The target is a DUF2513 domain-containing protein from Eubacteriales.

Target sequence: MTIDTKHQVLYALYSEYQKDIPDMESINAAVLDMEVPVFNAALLKLQNEGYIQGFDWRPPETMDARKIISSYRKNIYLTRKGVEYVEKLASIAESMPARKKIAELAKQVGLFGMDILKSFILSQIT

Starting nanobody, numbered sequentially along its chain: QVQLVESGGGLVQAEGSLRLSCLVSGDTSGYLSMGWYRQAPGKQREFVARILRTGRAFYADSVRGRFTISKDNSKKTLYLQMGSLQPEDTAVYYCRLLMDTAYWGQGTQVTVSS

In silico complex, binder last:
């Protein structure tokens, strides 16, 4: 059983958001072991659903979604809606310390056998 | 054209060690990461270890502390040093290179006898 790519990217962004000084650009295709078009499509879906903003994208020159080109400015920001959505899905209490939130998310992700994503999320607290 | 060729698999006794190699050829100047995955009979292919272009490495919980991933850019070779091998590590091990898309080797068999 696996978690779809949209949720994988959202959970990674959430784990970075929990830092005192997030660097949201550090969440990228490489750290998630995703093909670049898949990662960019996940970002577009998350933005269209209101979970992130600041993904400035450019339509492909062709109709092939694998050619989606991200924009020239990437100031991605996790919205309150996005934060609350993750916390509801992972049964994370808003009052938890950030390290515990990240650890709980990693635990929940690990239940789906998503070792790549789990290892990345845990690296956020080490 | 990008090609990946694994080597170093074989039969080894439990608690033994083995080193896998993956020779990378073709134009890989834009690669993002390389890694090792494995597939045991009747199971899905699972992540083992990966190393980013920057050298940052990640491991599955089941192999952490026993396996070490490394690369030699001058030889265009990815390595997996496997220590303290157990029968549960028996699988076909695949090399993966991530660039614009994922490239896979054909795999090398590792068999750990008890």
């Amino acid at each position: 059983m696996t978690i779809d790519t949209k949720h994988q990217v959202l959970y990674a962004l959430y784990s970075e958001y929990q830092k005192d000084i997030p660097d949201m650009e550090s969440i990228n295709a490489a750290v998630l072991d995703m093909e670049v078009p898949v990662f960019n499509a996940a970002l577009l879906k998350l933005q269209n659903e209101g979970y992130i903003q600041g993904f400035d994208w450019r339509p492909p020159e062709t109709m092939d979604a694998r050619k989606i080109i991200s924009s020239y400015r990437k100031n991605i920001y996790l919205t309150r809606k996005g934060v609350e959505y993750v916390e509801k899905l992972a049964s994370i209490a808003e009052s938890m310390p950030a390290r515990k939130k990240i650890a709980e998310l990693a635990k929940q992700v690990g239940l789906f056998g998503m070792d790549i994503l789990k290892s990345f999320i845990l690296s956020q607290i080490t | 054209q990008v090609q990946l060729v694994e080597s170093g698999g074989g039969l080894v006794q439990a608690e033994g060690s083995l080193r896998l190699s993956c020779l990378v050829s073709g134009d890989t100047s834009g690669y993002l990461s390389m890694g090792w995955y494995r597939q045991a009979p009747g199971k899905q292919r699972e992540f083992v270890a990966r190393i980013l272009r920057t050298g940052r490495a990640f491991y599955a919980d089941s192999v952490r502390g026993r396996f070490t991933i490394s690369k030699d850019n001058s030889k265009k070779t990815l390595y997996l040093q496997m220590g303290s091998l157990q029968p549960e590590d028996t699988a076909v091990y695949y090399c993966r290179l991530l660039m614009d898309t994922a490239y896979w080797g054909q795999g090398t068999q590792v068999t750990v006898s008890s």

Every structure here is modelled, and every statement about binding is a prediction drawn from those models, not a measurement.

## Histidine at 101

What does Thr101→His do in the binder's CDR3 loop?

It is predicted to be neutral, so the starting design remains the parent, the best design so far. Threonine hydrogen-bonds to target Glu35, whereas histidine only grazes it. Some framework packing also goes, but so does a close approach of like charges between binder Glu46 and target Asp115, which may offset the losses.

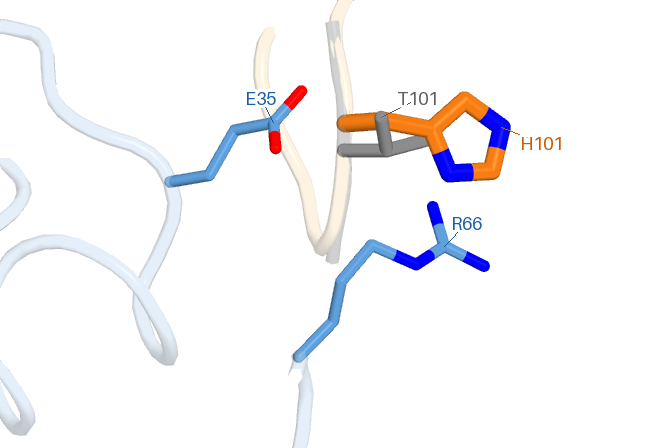
Thr101→His near target Glu35 and Arg66, with the old side chain in gray, the new one in orange and target residues in blue. Throughout, dashed lines are the polar contacts of just the one model drawn; the text goes by what most predictions agree on, which may be fewer bonds.

## Positions 33, 59 and 100

How does Ser33→Leu + Tyr59→Arg + Asp100→Thr, one replacement in each CDR, fare?

Predicted affinity falls. In the parent, Ser33 hydrogen-bonds to target Asp33, while the other two residues only brush the target. The mutant cannot be placed reliably. Leucine's inability to make that bond is a plausible cause, though the three effects cannot be separated.

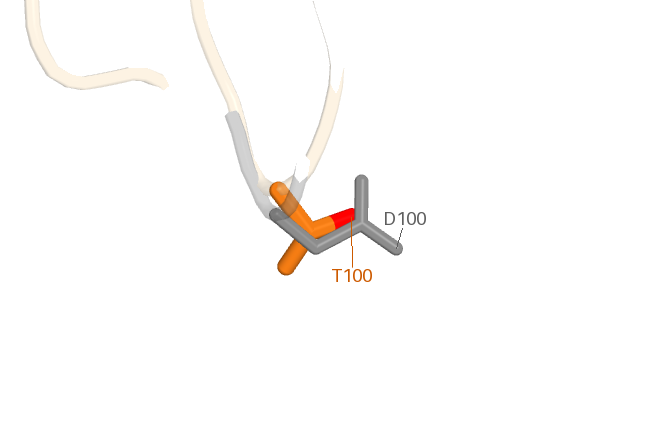
Asp100→Thr, with no target residue close enough to draw.

## Tryptophan at 59

What happens with Tyr59→Trp in CDR2?

It is predicted to strengthen binding, and this mutant becomes the parent. Both rings make only glancing contact with target Ser119, so local contacts do not explain the gain. A backbone-to-backbone hydrogen bond appears between binder Asp100 and target Val36, suggesting an indirect effect on how the nanobody sits.

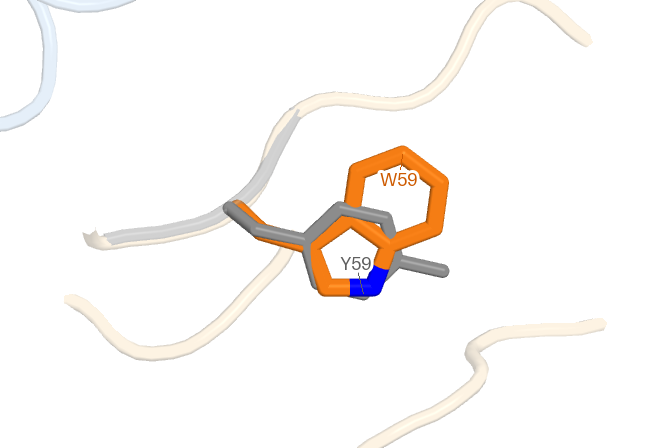
Tyr59→Trp, with no target residue within drawing range.

## Positions 50, 56 and 102

What comes of Arg50→Leu + Arg56→Trp + Ala102→Met, across CDR2 and CDR3?

The calculation strongly disfavors it and finds no dependable binding mode. The parent's Arg50 hydrogen-bonds to the backbone of target Ala30 and Val31, Arg56 to target Ser123, and the Ala102 backbone to target Glu35. Trading both arginines for hydrophobic residues probably sacrifices their polar contacts.

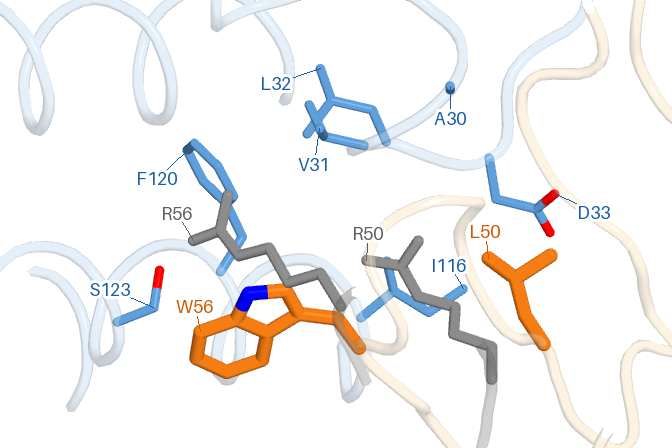
Arg50→Leu + Arg56→Trp beside target Ala30, Val31, Asp33 and Ser123.

## Positions 33, 50 and 100

How does Ser33→Pro + Arg50→Lys + Asp100→Leu compare with the parent?

It is a much poorer predicted binder, with an uncertain interface. Lysine keeps the charge of Arg50 but lacks the branched group suited to bonding with the backbone of target Ala30 and Val31. Proline may distort CDR1 beside target Asp33, and leucine may disturb the backbone bond to target Val36. Any of these could contribute.

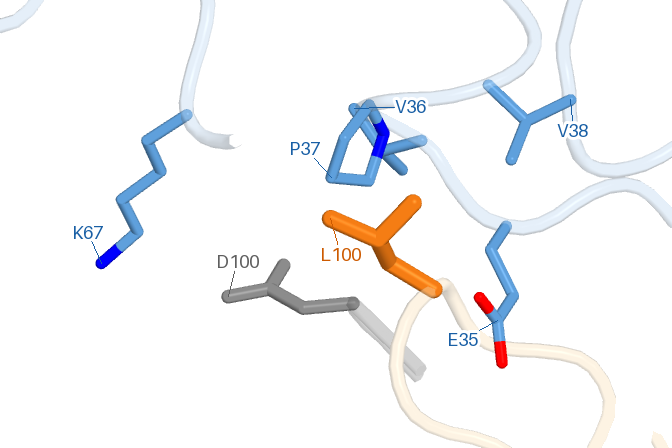
Asp100→Leu, laid onto the parent's pose, near target Glu35, Val36 and Pro37.

## Phenylalanine at 52

What is the effect of Leu52→Phe in CDR2?

Predicted affinity falls sharply. Leucine rests against target Ala30 and Val31, and with phenylalanine the model no longer settles on a complex. Both side chains are hydrophobic, so the likely problem is shape: a broad, rigid ring may not fit against this helix.

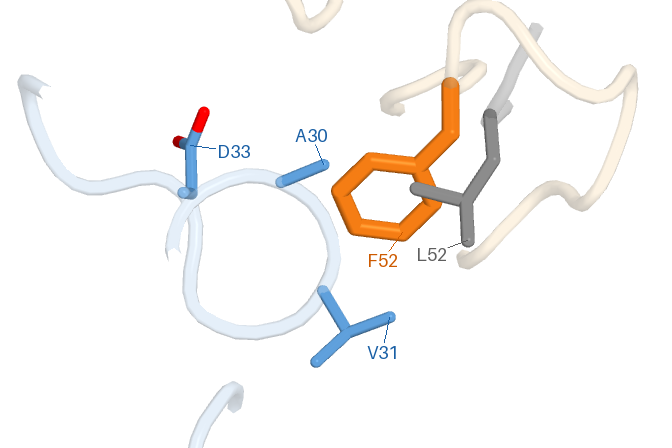
Leu52→Phe beside target Ala30, Val31 and Asp33.

## Positions 32, 98 and 99

What does Leu32→Tyr + Leu98→Tyr + Met99→Leu do to the binder?

It is predicted to weaken binding greatly. Binder Leu32 in CDR1 touches target Ala30, and Leu98 in CDR3 lies along target Asp33, Met34 and Glu35, while Met99 hardly reaches target Val36. The mutant has no trustworthy pose, but either tyrosine could crowd a site that fits leucine.

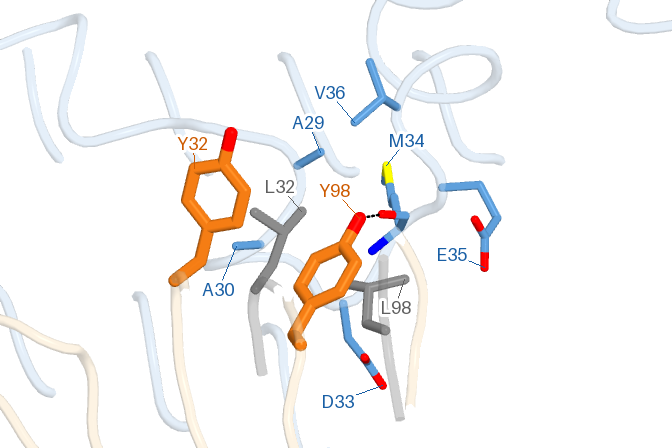
Leu98→Tyr + Leu32→Tyr near target Ala30, Asp33, Met34 and Glu35.

## Positions 58, 96 and 101

How does the calculation treat Phe58→Leu + Arg96→Tyr + Thr101→Arg?

This mutant is strongly disfavored, and its contacts are unresolved. The parent's Arg96, in CDR3, holds target Asp33 by a salt bridge and a hydrogen bond to its backbone, and tyrosine cannot supply that positive charge. The packing of binder Phe58 on target Phe120 and of binder Thr101 on target Glu35 may suffer too.

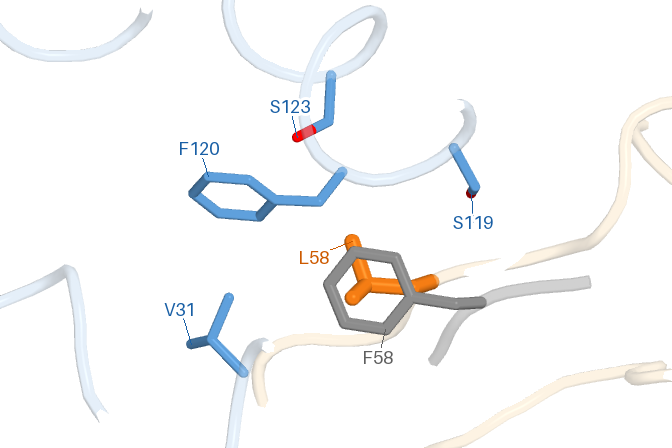
Phe58→Leu near target Val31, Ser119, Phe120 and Ser123.

## Tyrosine at 98

What does Leu98→Tyr do on its own?

It is predicted to be highly deleterious. Leucine's fit against target Asp33, Met34 and Glu35 gives way to no reliable arrangement, perhaps because the ring is too large. This replacement could by itself account for the earlier triple mutant containing it, leaving the effects at 32 and 99 unknown.

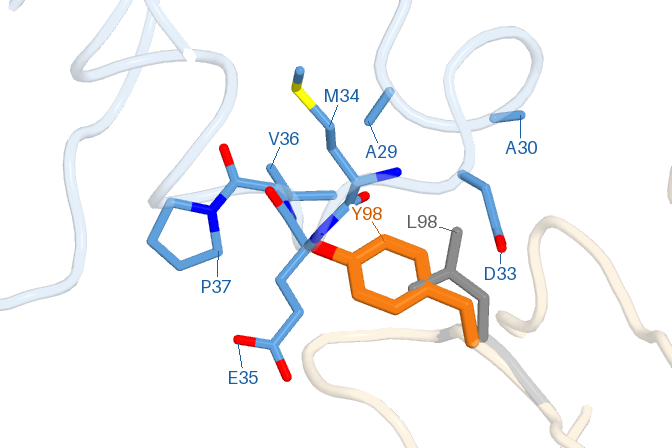
Leu98→Tyr, laid onto the parent's pose, beside target Asp33, Met34 and Glu35.

## Positions 31, 34 and 53

What follows from Tyr31→Glu + Met34→Leu + Arg53→Lys in the binder's CDR1 and CDR2?

Predicted affinity is essentially unchanged, and the parent is kept. None of these positions holds a steady contact with the target before or after, which may explain why even a new charge is tolerated. Binder Ser33 regains a hydrogen bond to target Asp33, without evident benefit.

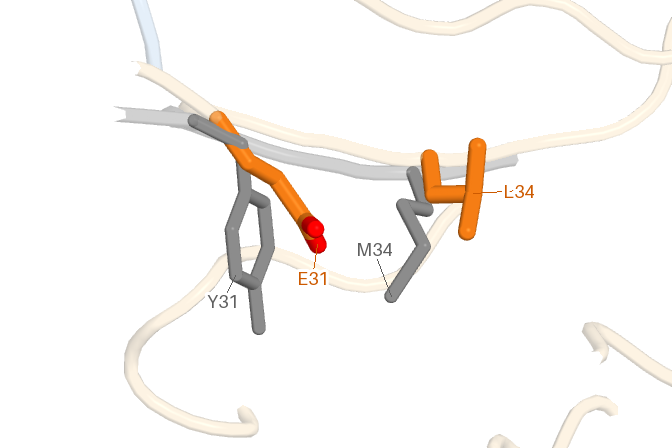
Tyr31→Glu + Met34→Leu, with no target residue near enough to show.

## Serine at 58

How does Phe58→Ser in CDR2 fare?

It is predicted to be neutral and is not carried forward. The ring's packing against target Phe120 disappears, and serine merely skims target Ser119. Meanwhile target Asp33 gains a hydrogen bond from binder Ser33 and a salt bridge from binder Arg50, which may compensate.

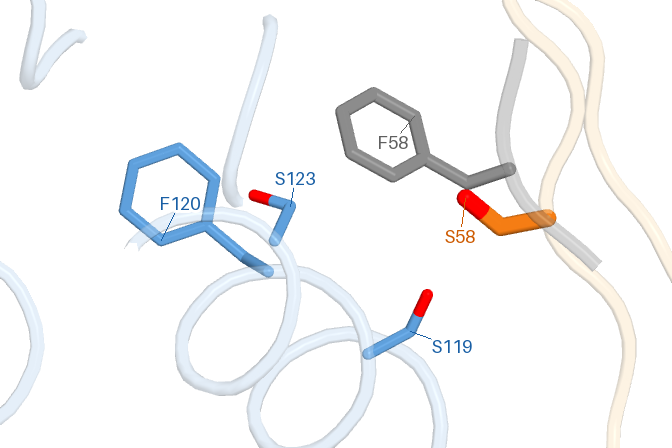
Phe58→Ser near target Ser119, Phe120 and Ser123.

## Isoleucine at 101

What is the effect of Thr101→Ile in CDR3?

Predicted affinity rises, and Ile101 joins Trp59 in the parent. Threonine at this stage packs against target Glu35, and so does isoleucine. Glutamate has a nonpolar stem beneath its charged tip, which a larger aliphatic side chain may cover better than threonine or the polar histidine ring does.

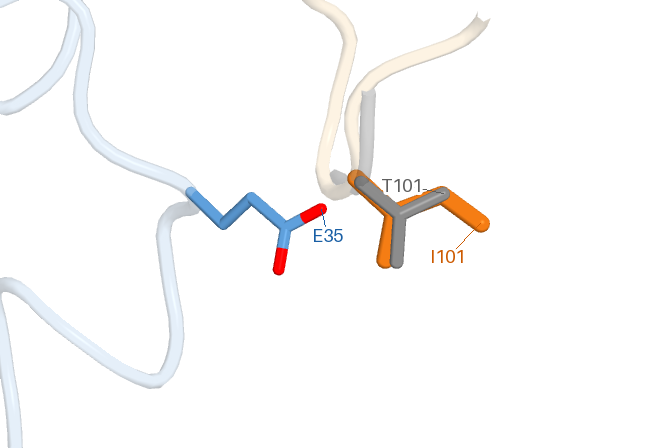
Thr101→Ile beside target Glu35.

## Threonine at 50

What happens with Arg50→Thr in CDR2?

The mutant is a poorer predicted binder. Arginine reaches the backbone of target Ala30 and Val31 and leans on target Asp33, whereas the short threonine makes no lasting contact here. Binder Tyr37 also leaves target Ile116. In this parent, apparently nothing makes up for the lost reach.

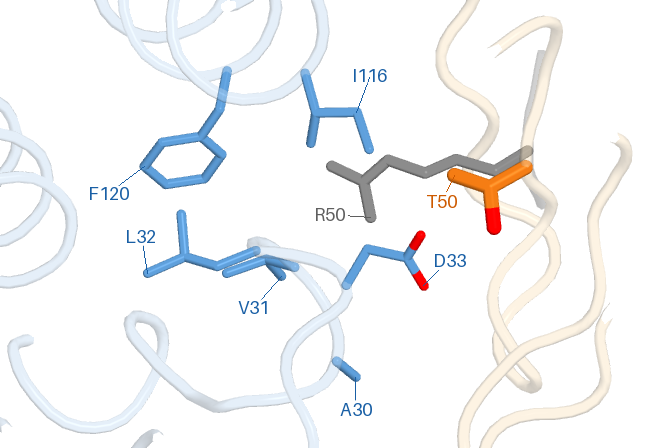
Arg50→Thr near target Ala30, Val31, Asp33 and Ile116.

## Histidine at 52

How does Leu52→His compare with the parent?

It is predicted to weaken binding severely, and no clear complex emerges. Histidine brings a polar ring to the place where leucine meets the nonpolar target Ala30 and Val31. Together with the phenylalanine result, this suggests that the site prefers an aliphatic side chain to a flat ring.

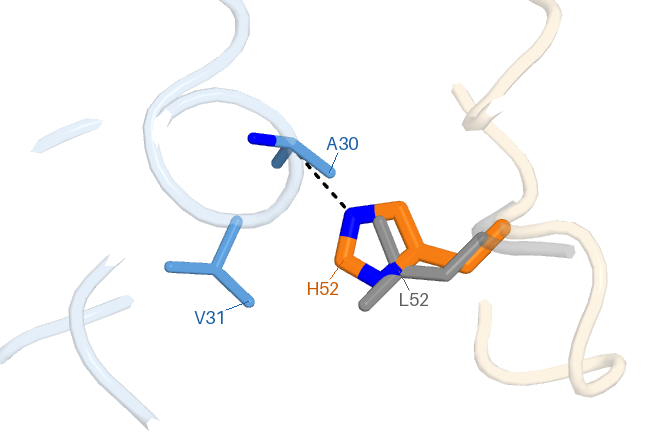
Leu52→His beside target Ala30 and Val31.

## Positions 32, 96 and 98

What comes of Leu32→Tyr + Arg96→Ser + Leu98→Asn in the binder?

Predicted affinity drops steeply, leaving the pose in doubt. Serine cannot reproduce the salt bridge to target Asp33, asparagine puts a polar group where leucine lines target residues 33 to 35, and tyrosine adds bulk beside target Ala30. How much each contributes is unknown.

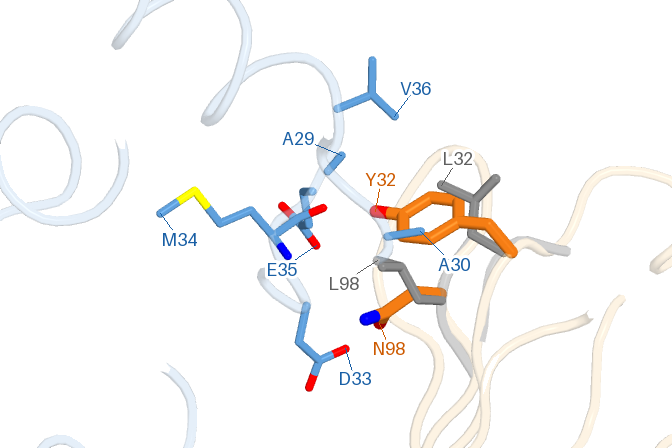
Leu98→Asn + Leu32→Tyr, laid onto the parent's pose, near target Ala30, Asp33, Met34 and Glu35.

## Tryptophan at 58

What does Phe58→Trp do?

Predicted binding stays about the same, so the parent keeps Phe58. Tryptophan extends the packing from target Phe120 to Val31 and Ser119, and hydrogen-bonds to target Ser123. However, binder Arg50 loses its bond to the backbone of target Ala30, so gains and losses may cancel.

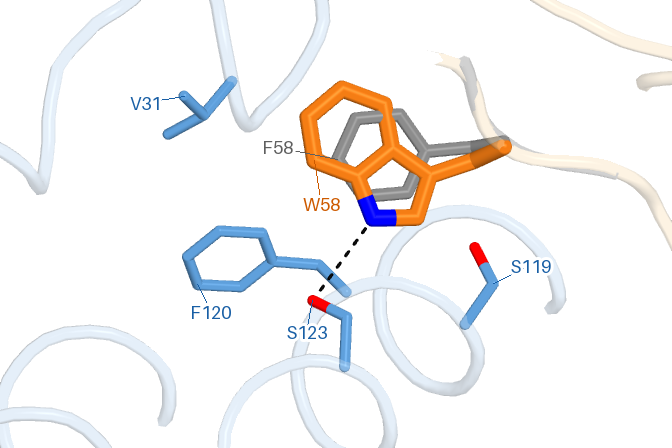
Phe58→Trp among target Val31, Ser119, Phe120 and Ser123.

## Positions 32, 96 and 101

How does the binder fare with Leu32→Ser + Arg96→Tyr + Ile101→Arg?

The calculation heavily disfavors it and cannot position it with confidence. The replacements remove the leucine against target Ala30, the arginine paired with target Asp33 and the isoleucine over target Glu35. Every mutant lacking Arg96 is a far poorer predicted binder, although none changes that residue alone.

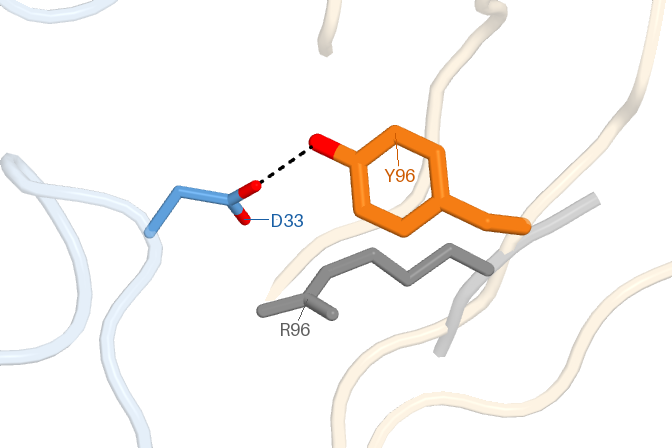
Arg96→Tyr beside target Asp33.

## Glycine at 98

What follows from Leu98→Gly in CDR3?

It is predicted to be strongly deleterious, with no convincing pose. Glycine offers no side chain to target Asp33, Met34 and Glu35, and may also loosen the binder's loop. Since tyrosine is disfavored too, the site seems to need something close to leucine in size and shape.

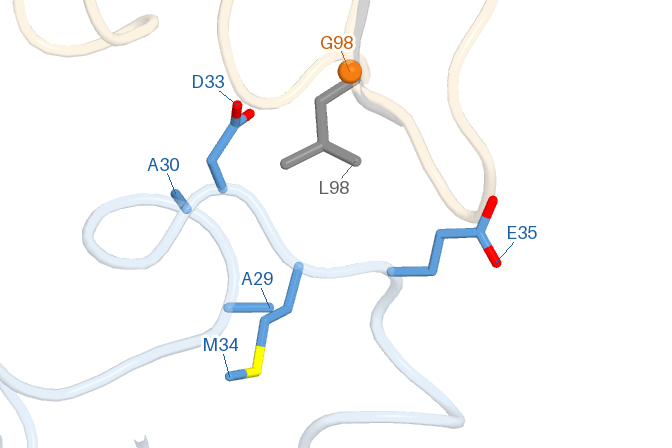
Leu98→Gly near target Asp33, Met34 and Glu35.

## Positions 50, 57 and 58

What happens with Arg50→Thr + Ala57→Ile + Phe58→Tyr, all in CDR2?

The mutant is favored by the calculation and becomes the parent. Tyr58 keeps the contact with target Phe120, adds packing against target Val31, Ile116 and Ser119, and hydrogen-bonds to the Val31 backbone, formerly a partner of Arg50. Thr50 now hydrogen-bonds to target Asp33, while position 57 still has no steady contact.

Elsewhere, binder Ile101 reaches target Pro37, and binder Asp61 gains a backbone hydrogen bond to target Asp115 despite their like charges. Binder Tyr37 loses its contacts with target Asp33 and Ile116. Because Arg50→Thr alone is disfavored, its effect depends on its companions. Tyrosine may take over part of arginine's role, but no mutant isolates it.

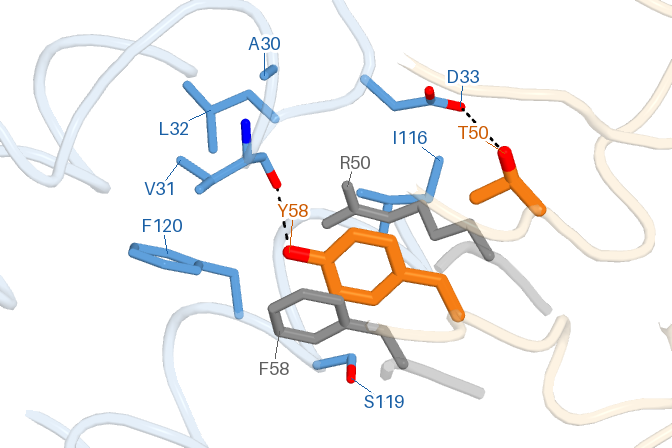
Phe58→Tyr + Arg50→Thr near target Val31, Asp33, Ile116, Ser119 and Phe120.

## The resulting design

Which design comes out best?

It carries Arg50→Thr + Ala57→Ile + Phe58→Tyr + Tyr59→Trp + Thr101→Ile. It is a far better predicted binder than the starting nanobody, and its interface is modelled with confidence.

Final sequence: QVQLVESGGGLVQAEGSLRLSCLVSGDTSGYLSMGWYRQAPGKQREFVATILRTGRIYWADSVRGRFTISKDNSKKTLYLQMGSLQPEDTAVYYCRLLMDIAYWGQGTQVTVSS

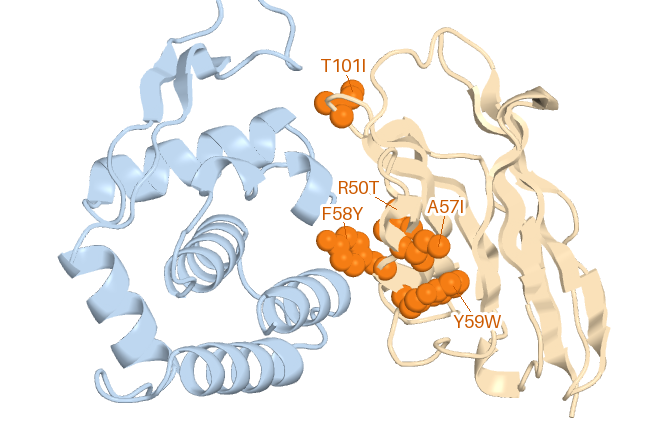
The whole final complex, with the target in pale blue, the binder in pale orange and the side chains that differ from the start as orange spheres.

What does this target want from a binder?

The predictions favor a close grip on the target stretch from Asp33 to Pro37. Target Asp33 takes a positive partner, binder Arg96, and small hydroxyl side chains, Ser33 and Thr50. Aliphatic Leu98 and Ile101 of the binder lie along this stretch, while its backbone at 100 and 102 hydrogen-bonds to target Val36 and Glu35.

On the neighboring helices, binder Leu32 covers target Ala30, framework Phe47 and Asp61 meet target Asp115, and Tyr58 bridges target Val31 and Phe120. The calculation favors that tyrosine together with Thr50 and Ile57, and otherwise prefers arginine to threonine at 50. Extra contact alone, as with tryptophan at 58, brings no predicted gain, whereas tryptophan at 59 is favored despite hardly meeting the target.

The predictions argue against rings at binder position 52, against tyrosine or glycine at 98, and against combinations that give up Arg96.